# Nanobody swaps at a glutaredoxin surface

The target is glutaredoxin, in a sequence that may cover only one domain of the protein. The binder is a nanobody, a single antibody domain that usually meets its target through three loops, CDR1, CDR2 and CDR3. Its residues are numbered sequentially along the chain, not by an antibody scheme.

Target sequence: MIKPKLLRHIRNGVKLLAEGNEYTCKQRGITKVGLFNKELPMRYFTKSPLTLVPAAEYYKDPEAARAKIKDALDLLVEEGYLTIRQHTESSFYYKPTLKVTSNDNDESAE

Starting nanobody: QVQLQESGGGLVQAGGSLRLSCAASGSISSKAQMGWYRQAPGKQREFVAISAGSLTKYAGSVKGRFTISRDNAKNTVYLQMNSLEPEDTAVYYCNVNDGYNEYWGQGTQVTVSA

Folding the sequences together gives this model.
Amino acid sequence: MIKPKLLRHIRNGVKLLAEGNEYTCKQRGITKVGLFNKELPMRYFTKSPLTLVPAAEYYKDPEAARAKIKDALDLLVEEGYLTIRQHTESSFYYKPTLKVTSNDNDESAE
Amino acid sequence: QVQLQESGGGLVQAGGSLRLSCAASGSISSKAQMGWYRQAPGKQREFVAISAGSLTKYAGSVKGRFTISRDNAKNTVYLQMNSLEPEDTAVYYCNVNDGYNEYWGQGTQVTVSA
Repeated sequence: MIKPKLLRHIRNGVKLLAEGNEYTCKQRGITKVGLFNKELPMRYFTKSPLTLVPAAEYYKDPEAARAKIKDALDLLVEEGYLTIRQHTESSFYYKPTLKVTSNDNDESAE
Repeated sequence: QVQLQESGGGLVQAGGSLRLSCAASGSISSKAQMGWYRQAPGKQREFVAISAGSLTKYAGSVKGRFTISRDNAKNTVYLQMNSLEPEDTAVYYCNVNDGYNEYWGQGTQVTVSA
């Protein structure tokens, strides 16, 4: 069960990856940018959880943080922020969509 | 450019079944995502089911009752809906999203009477 605030945080991290904003990505610990037109395997998102999950959340329980990333990717596919494509019999890739880079964010909590 | 045409909607009594079809006008990779969403009046569109290669995913509310399948030679995705409930009443939309382009059908009305 993912809290809405954490889901928004992970979605924004995916948006930064898709947009290739190198400066903002570096400040959030996101080290691979400009990947919008790339299909990304699940391990890309789970090998460096600090790129998508706040450090406080990660250090509480690293395995739970990885599980939350996996759950978030499923929700982002359901909501249209990511698409999924089968790569091999046992592997799938994710690709950011134009929705993730859109400025339409009706869940903005200021 | 891909056009999607849904069919198979209608009026059915609770407990009944319907099979929706969505034919794509162009070739869609069997490994790419195709899916179904629905929208009841006054509510937000919600996820129903996705197919991508061997992967199928379902919303919790339809799991066990609905089955997504594909005929890749016909560029067609199906939604078999069994044990229908009044809460399933909605316009059902076919969706294709390859990450570069997103396509939606016009929608087909499904109405489930008590």

Every structure and every outcome below was computed; nothing was measured in the laboratory, so whether any of these designs really binds is unknown.

In the starting model, the nanobody lay across a target strand running from Leu82 to His87, beside a helix carrying Asp74, Val77 and Glu78. From CDR1, binder Lys31 paired backbone to backbone with target Gln86, while the side chain of binder Gln33 hydrogen-bonded to the backbone of target Ile84. In CDR2, binder Ala52 and Leu55 rested on target Ile84, Leu55 also reached target Phe92, binder Ser54 hydrogen-bonded to target Gln86, and binder Lys57 formed a salt bridge with target Asp74. In CDR3, binder Asn97 sat against target Thr83 and binder Tyr100 against target Lys95. Framework residues Tyr37 and Phe47 of the binder met target Glu78. Each variant below is compared with the parent, meaning the best design up to that point.

Variant 1. Q33T/D98P changed one residue in CDR1 and one in CDR3. It underperformed the parent by a wide margin in silico, so the starting design remained the parent. Gln33 had packed on target Thr83 and hydrogen-bonded to the backbone of target Ile84; Asp98 had only grazed target Thr83 and Lys95. Neither replacement could be placed reliably in the model. Threonine is shorter than glutamine, so it may have failed to span the same gap, though the proline swap could equally be to blame.

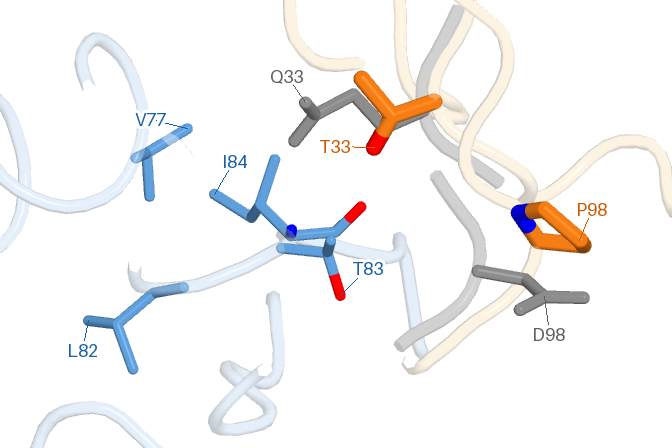
Q33T/D98P laid onto the earlier design's pose, with the old side chains in gray, the new ones in orange, and target residues Val77, Leu82, Thr83 and Ile84 in blue. In every panel, a dashed line is a polar contact in that particular model; a bond that most other predictions lack is treated as absent in the text.

Variant 2. N97P/Y100T altered two positions in CDR3. It was predicted to bind better than the parent, and it became the new parent. Pro97 kept the contact with target Thr83 that Asn97 had made. At position 100, the large aromatic ring on target Lys95 gave way to a small threonine packed on target Leu98. A stiffer proline and a less bulky neighbor may have let the loop settle closer, but the two swaps were not separated.

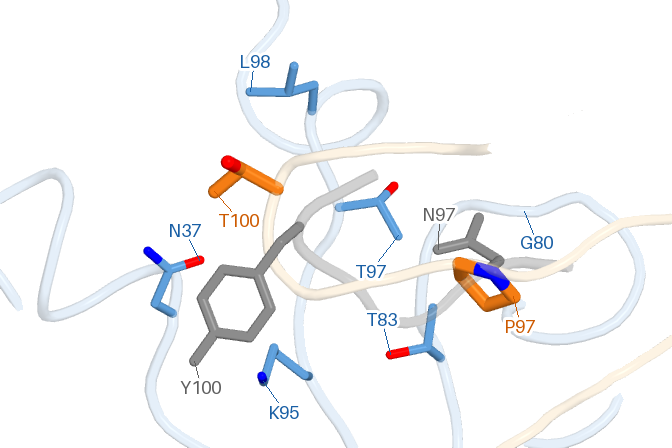
N97P/Y100T in close-up, with target residues Asn37, Gly80, Thr83, Lys95, Thr97 and Leu98.

Variant 3. P97D/T100Y changed the same two CDR3 positions, putting an acid at 97 and returning tyrosine to 100. Predicted binding was far weaker, and the parent stayed in place. The parent's Pro97 had packed on target Thr83 and its Thr100 on target Leu98; neither new side chain had a trustworthy position. Aspartate gives up proline's rigidity and adds a negative charge, which may have suited the Thr83 contact poorly, while tyrosine brought back the bulk.

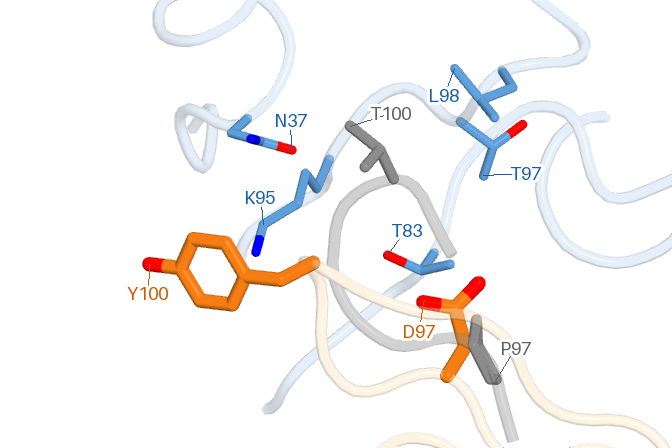
P97D/T100Y laid onto the earlier design's pose, with target residues Asn37, Thr83, Lys95, Thr97 and Leu98.

Variant 4. I50L/G53V placed two aliphatic side chains in CDR2. Predicted affinity fell steeply, and the parent was kept. Ile50 had lightly touched target Val77 and Ile84, and Gly53 had brushed target Gln86. The model offered no dependable placement for the replacements. Valine adds bulk where glycine had none, a plausible source of crowding; the subtle change from isoleucine to leucine is harder to judge.

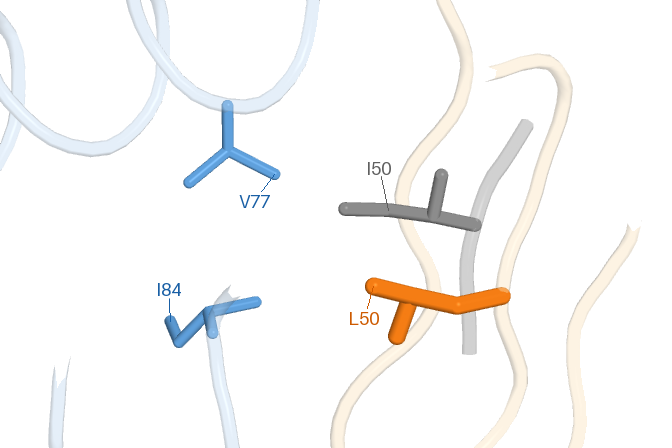
The I50L swap in close-up, with target residues Val77 and Ile84.

Variant 5. S54M/T100G paired a longer side chain in CDR2 with the loss of one in CDR3. It was predicted to bind worse than the parent, which was retained. Met54 preserved the hydrogen bond from its own backbone to target Gln86 and packed on that residue, but the additional hydrogen bond made by Ser54 was gone. Gly100 merely skimmed target Leu98, where Thr100 had packed. Both losses fit the result: methionine cannot replace serine's hydroxyl, and glycine has no side chain to pack.

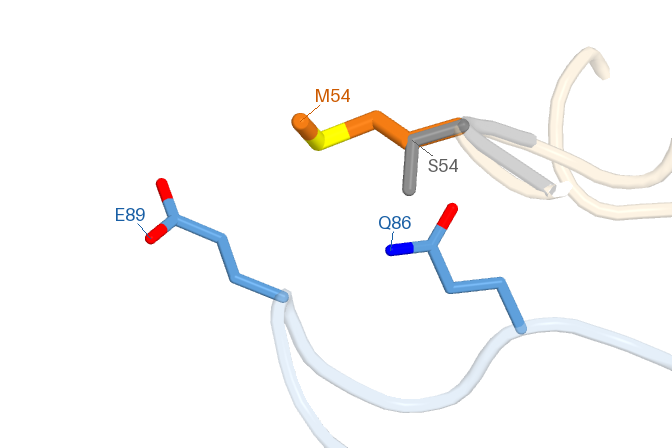
The S54M swap in close-up, with target residues Gln86 and Glu89.

Variant 6. K57E/P97S reversed a charge in CDR2 and put a small polar residue in CDR3. Predicted binding was much reduced, and the parent did not change. Lys57 had formed a salt bridge with target Asp74, despite lying near the like charge of target Lys70; Pro97 had packed on target Thr83. Neither new contact could be modelled with confidence. Glutamate would face Asp74 with a matching negative charge, a likely penalty, but serine's share is unknown.

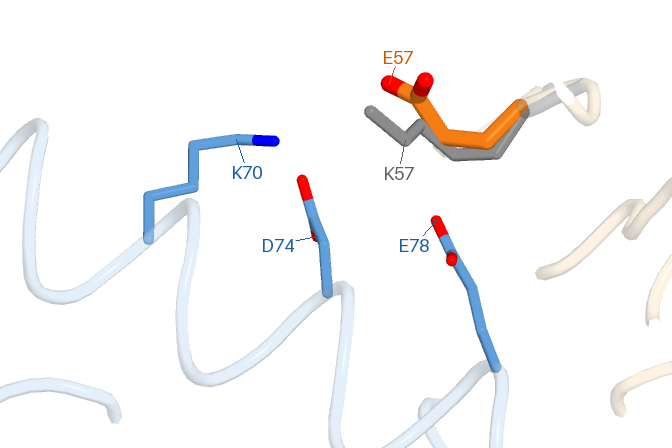
K57E laid onto the earlier design's pose, with target residues Lys70, Asp74 and Glu78.

Variant 7. A52N/K57Y introduced a polar amide and an aromatic ring in CDR2. The variant fared far worse in silico, leaving the parent as it was. Ala52 had packed on target Ile84, and Lys57 had held its salt bridge with target Asp74. No reliable pose emerged for either replacement. Tyrosine carries no positive charge, so it could not restore that salt bridge; asparagine is also larger and more polar than the alanine that had met Ile84.

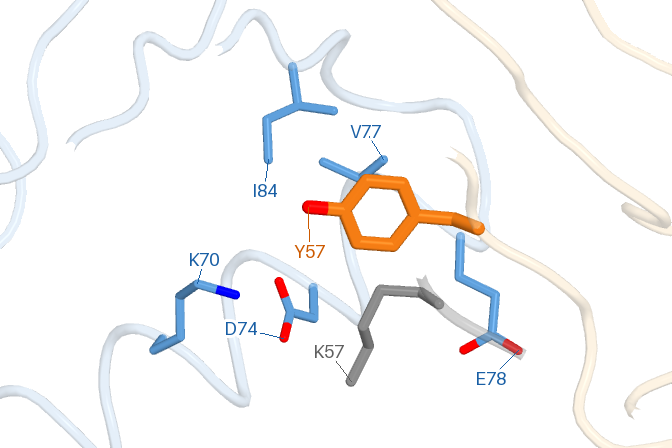
The K57Y swap in close-up, with target residues Lys70, Asp74, Val77, Glu78 and Ile84.

Variant 8. A32W/G53H put large rings into CDR1 and CDR2. Its predicted affinity dropped sharply, and the parent was again retained. Ala32 had made only slight contact with target Ile84 and Arg85, and Gly53 had done little more against target Gln86. The positions of both new rings were uncertain. Two very small residues had become bulky ones in a closely fitted region, so crowding is a reasonable inference.

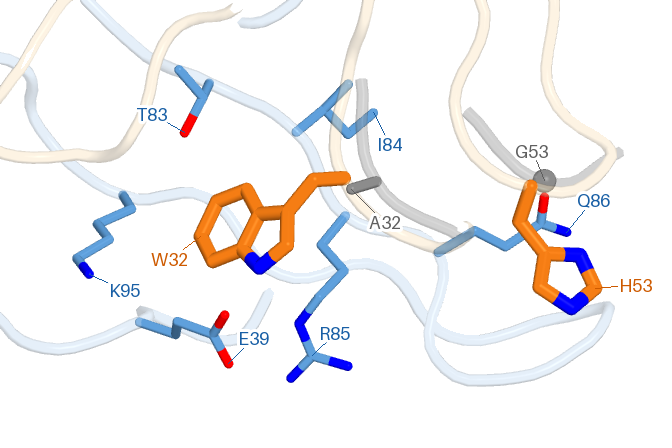
A32W/G53H in close-up, with target residues Glu39, Thr83, Ile84, Arg85, Gln86 and Lys95.

Variant 9. G53L/S54K enlarged two neighboring residues in CDR2. It was predicted to bind far worse, and the parent carried on unchanged. Gly53 had lightly touched target Gln86, while Ser54 had hydrogen-bonded to that same residue through both its backbone and its side chain. The model could not settle where the new side chains went. Their added size may have disturbed this close approach to the strand, though the pair does not show which swap mattered more.

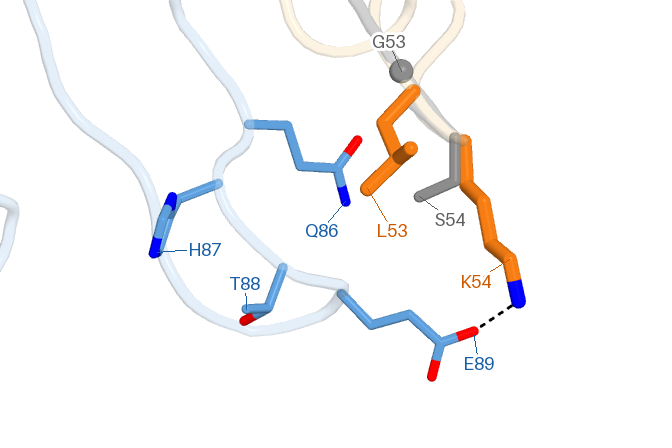
G53L/S54K in close-up, with target residues Gln86, His87, Thr88 and Glu89.

Variant 10. L55Y/E102I gave CDR2 an aromatic residue with a hydroxyl and replaced an acid in CDR3 with a greasy side chain. It outperformed the parent by a wide margin in silico and became the new parent. Tyr55 kept Leu55's packing on target Ile84 and Phe92, then added packing and a hydrogen bond at target Asp74. Glu102 had made no steady contact; Ile102 packed on target Gly80, Thr83 and Thr97. Elsewhere, binder Ile50 now packed on target Val77, and binder Thr100 paired backbone to backbone with target Leu98. Tyrosine's mix of ring and hydroxyl suits a site that is part greasy and part acidic, but the gain belongs to the pair.

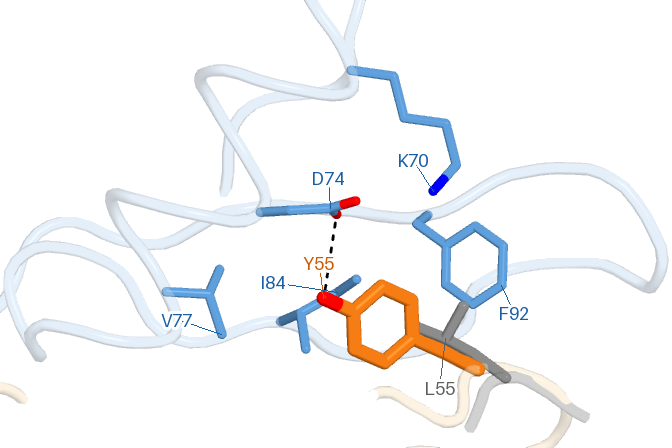
The L55Y swap in close-up, with target residues Lys70, Asp74, Val77, Ile84 and Phe92.

Variant 11. A52F/G99L enlarged one residue in CDR2 and one in CDR3. Predicted binding was weaker, so variant 10 remained the parent. There were gains: Phe52 packed on target Phe92 as well as Ile84, and the backbone of Leu99 hydrogen-bonded to target Lys95. Yet binder Tyr55 left target Asp74 for Gln86 and the backbone of Glu89, and binder Ile50 lost target Val77. The bulk of Phe52 may have pushed its neighbors aside, making new contacts at the expense of better ones.

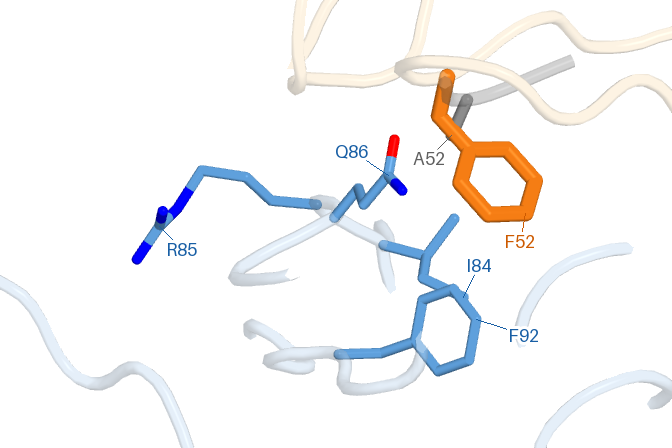
The A52F swap in close-up, with target residues Ile84, Arg85, Gln86 and Phe92.

Variant 12. A52K/T100I set a long charged residue in CDR2 and a branched greasy one in CDR3. Its predicted binding was far weaker, and the parent held. Ala52 had packed on target Ile84; Thr100 had packed on target Asn37 and Leu98 and paired with Leu98 through the backbone. Neither replacement had a credible pose. Lysine's charge is a poor match for greasy Ile84, whereas isoleucine's effect cannot be isolated.

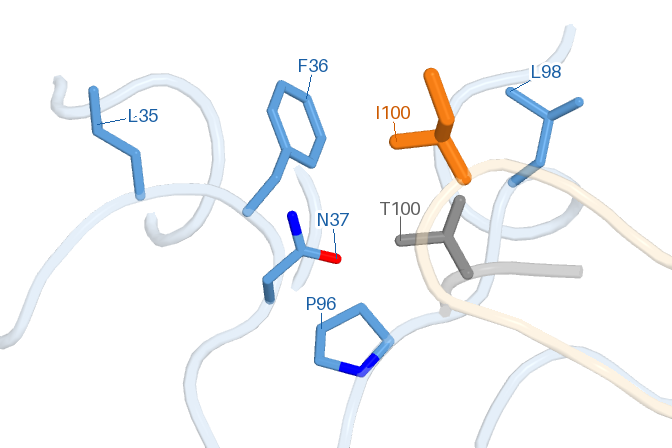
The T100I swap in close-up, with target residues Leu35, Phe36, Asn37, Pro96 and Leu98.

Variant 13. P97S/G99E made two CDR3 positions more polar. The variant was predicted to bind far worse, and the parent was not replaced. Ser97 still packed on target Thr83, and Glu99, like Gly99, only brushed target Lys95. The damage appeared nearby: binder Thr100 lost both its packing and its backbone pairing with target Leu98, and binder Ile50 lost target Val77. A side-chain hydrogen bond from binder Tyr37 to the backbone of target Val77 did not compensate. Without proline's stiffness the loop may have drifted, though Glu99 could also have moved it.

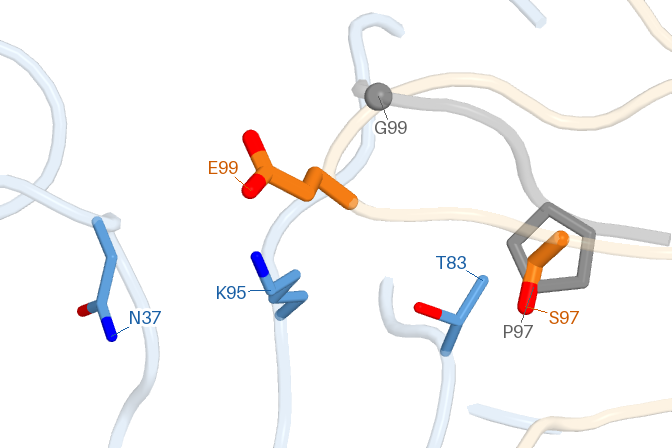
P97S/G99E in close-up, with target residues Asn37, Thr83 and Lys95.

Variant 14. G53K/P97V added a long basic side chain to CDR2 and a small greasy one to CDR3. Predicted affinity fell by a large amount, and the parent survived. Gly53 had barely met target Gln86, while Pro97 had packed on target Thr83. The new side chains were not placed convincingly. Valine is greasy, as proline is, but lacks its rigid ring; lysine adds length beside the strand. The contacts do not say which change did the harm.

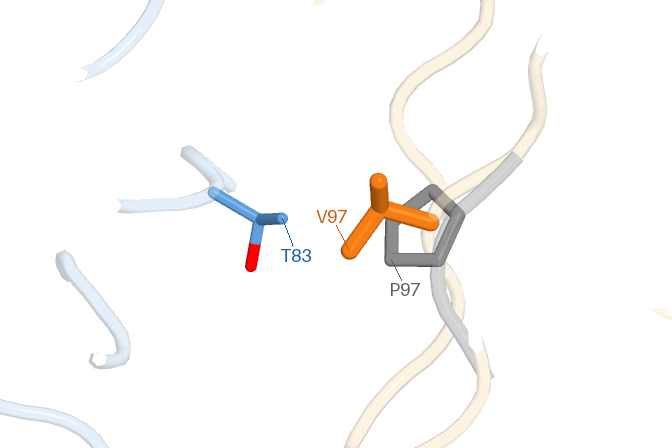
P97V laid onto the earlier design's pose, with target residue Thr83.

Variant 15. G53S/I102R made a small addition in CDR2 and put a positive charge in CDR3. In silico it underperformed the parent heavily, and nothing was carried forward. Gly53 had touched target Gln86 only lightly, but Ile102 had packed on target Gly80, Thr83 and Thr97. The model supported no firm position for either new residue. Arginine's charge probably fits that packed spot less well than isoleucine, although serine at 53 may have contributed.

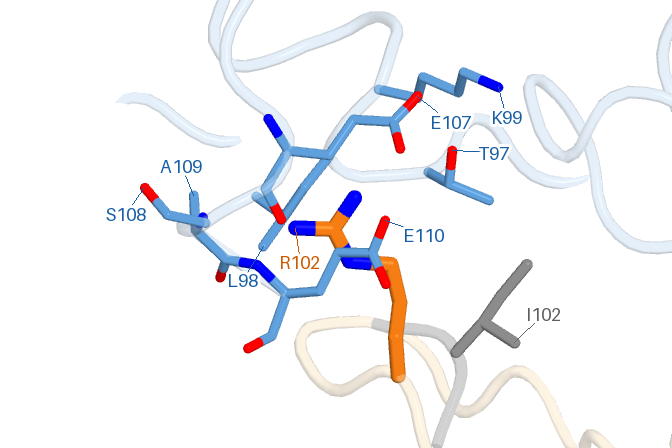
I102R laid onto the earlier design's pose, with target residues Thr97, Leu98, Lys99, Glu107, Ser108, Ala109 and Glu110.

Variant 16. A32L/Y55W enlarged a CDR1 residue and exchanged one aromatic ring for another in CDR2. Predicted binding was reduced, and the parent stood. Leu32 touched target Ile84 and Arg85 as slightly as Ala32 had. Trp55 still packed on target Asp74, Ile84 and Phe92, but the hydrogen bond to Asp74 disappeared. Binder Ala52 also lost target Ile84, and binder Ile102 lost target Gly80. The larger ring, without tyrosine's hydroxyl, may have kept the packing at the cost of the polar contact and a neat fit.

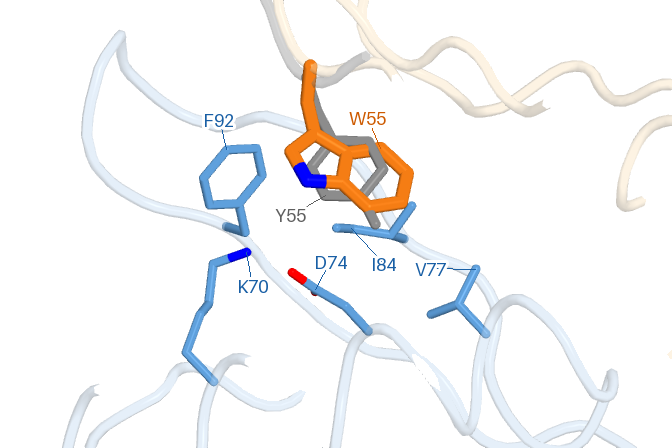
The Y55W swap in close-up, with target residues Lys70, Asp74, Val77, Ile84 and Phe92.

Variant 17. Y55F/P97R removed a hydroxyl from CDR2 and placed a long basic side chain in CDR3. It was predicted to bind far worse than the parent, which was kept. Tyr55 had hydrogen-bonded to target Asp74 and packed there and on target Ile84 and Phe92; Pro97 had packed on target Thr83. Neither substitute had a well-defined position. Phenylalanine cannot make the hydroxyl's hydrogen bond, but a drop this large may owe as much to losing Pro97.

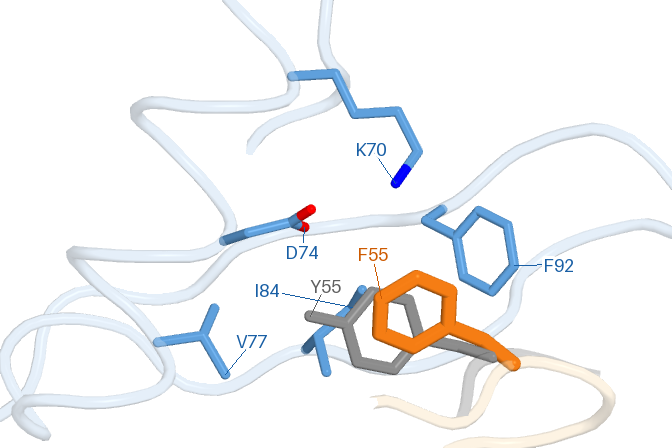
Y55F laid onto the earlier design's pose, with target residues Lys70, Asp74, Val77, Ile84 and Phe92.

Variant 18. Q33I/Y55M put aliphatic character into CDR1 and a flexible, greasy side chain into CDR2. Predicted binding was far weaker, and the parent was unchanged. Gln33 had packed on target Thr83 and Ile84 and hydrogen-bonded to the backbone of Ile84, while Tyr55 had combined packing with its hydrogen bond to target Asp74. The replacements could not be located with confidence. Neither isoleucine nor methionine can supply the lost side-chain hydrogen bonds, which offers a simple, though unproven, explanation.

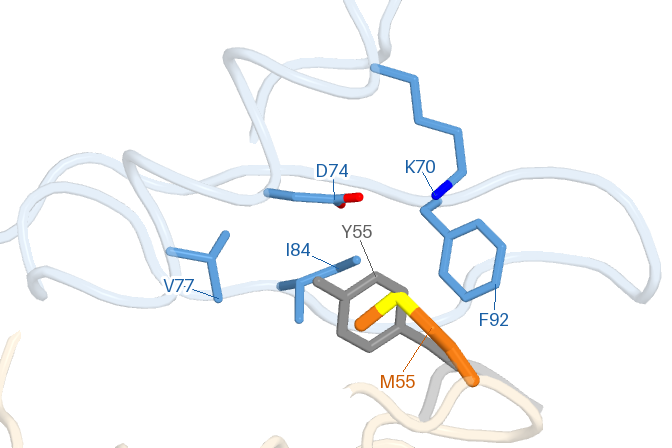
Y55M laid onto the earlier design's pose, with target residues Lys70, Asp74, Val77, Ile84 and Phe92.

The best design overall was therefore variant 10, which carries N97P, Y100T, L55Y and E102I relative to the start. It was predicted to bind far better than the starting design, with moderate confidence in its modelled interface.

Final nanobody: QVQLQESGGGLVQAGGSLRLSCAASGSISSKAQMGWYRQAPGKQREFVAISAGSYTKYAGSVKGRFTISRDNAKNTVYLQMNSLEPEDTAVYYCNVPDGTNIYWGQGTQVTVSA

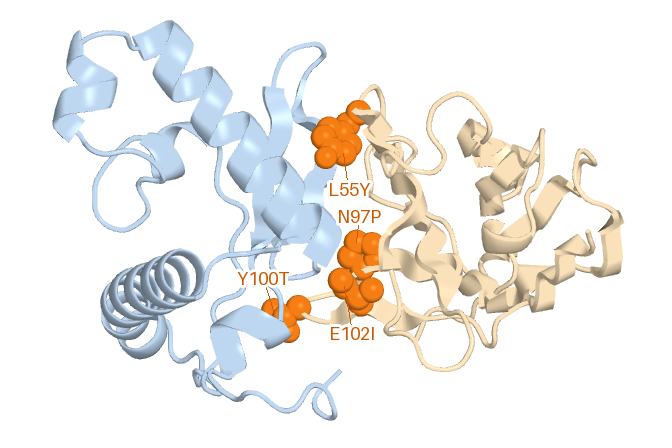
The whole final complex, with the target in pale blue, the binder in pale orange, and the side chains that differ from the start as orange spheres.

What does this target want from a binder? The predictions favor a close fit along the strand, with polar side chains at a few exact points. Because every variant combined two swaps, each lesson about a single position remains provisional.

In CDR1, position 33 favored glutamine, which packs and also reaches the backbone of target Ile84; threonine and isoleucine both appeared in much weaker variants. Position 32 is best kept small. In CDR2, alanine at 52 suited target Ile84 better than larger or more polar residues, and glycine at 53 was never replaced without a large predicted loss. Serine at 54 offered a compact polar contact with target Gln86. Position 55 favored tyrosine, whose ring meets target Ile84 and Phe92 while its hydroxyl serves Asp74; leucine, tryptophan, phenylalanine and methionine all belonged to weaker designs. Position 57 calls for a positive charge near the acidic helix, where lysine's modelled partner was target Asp74 at the start and Glu78 in the final design.

In CDR3, proline at 97 was favored over every alternative, threonine at 100 suited the ground beside target Leu98, and isoleucine at 102 filled a spot where arginine did poorly. The predictions advise against bulk at 52 and 53, negative charge at 57, and trading a well-placed hydrogen bond for extra greasy surface.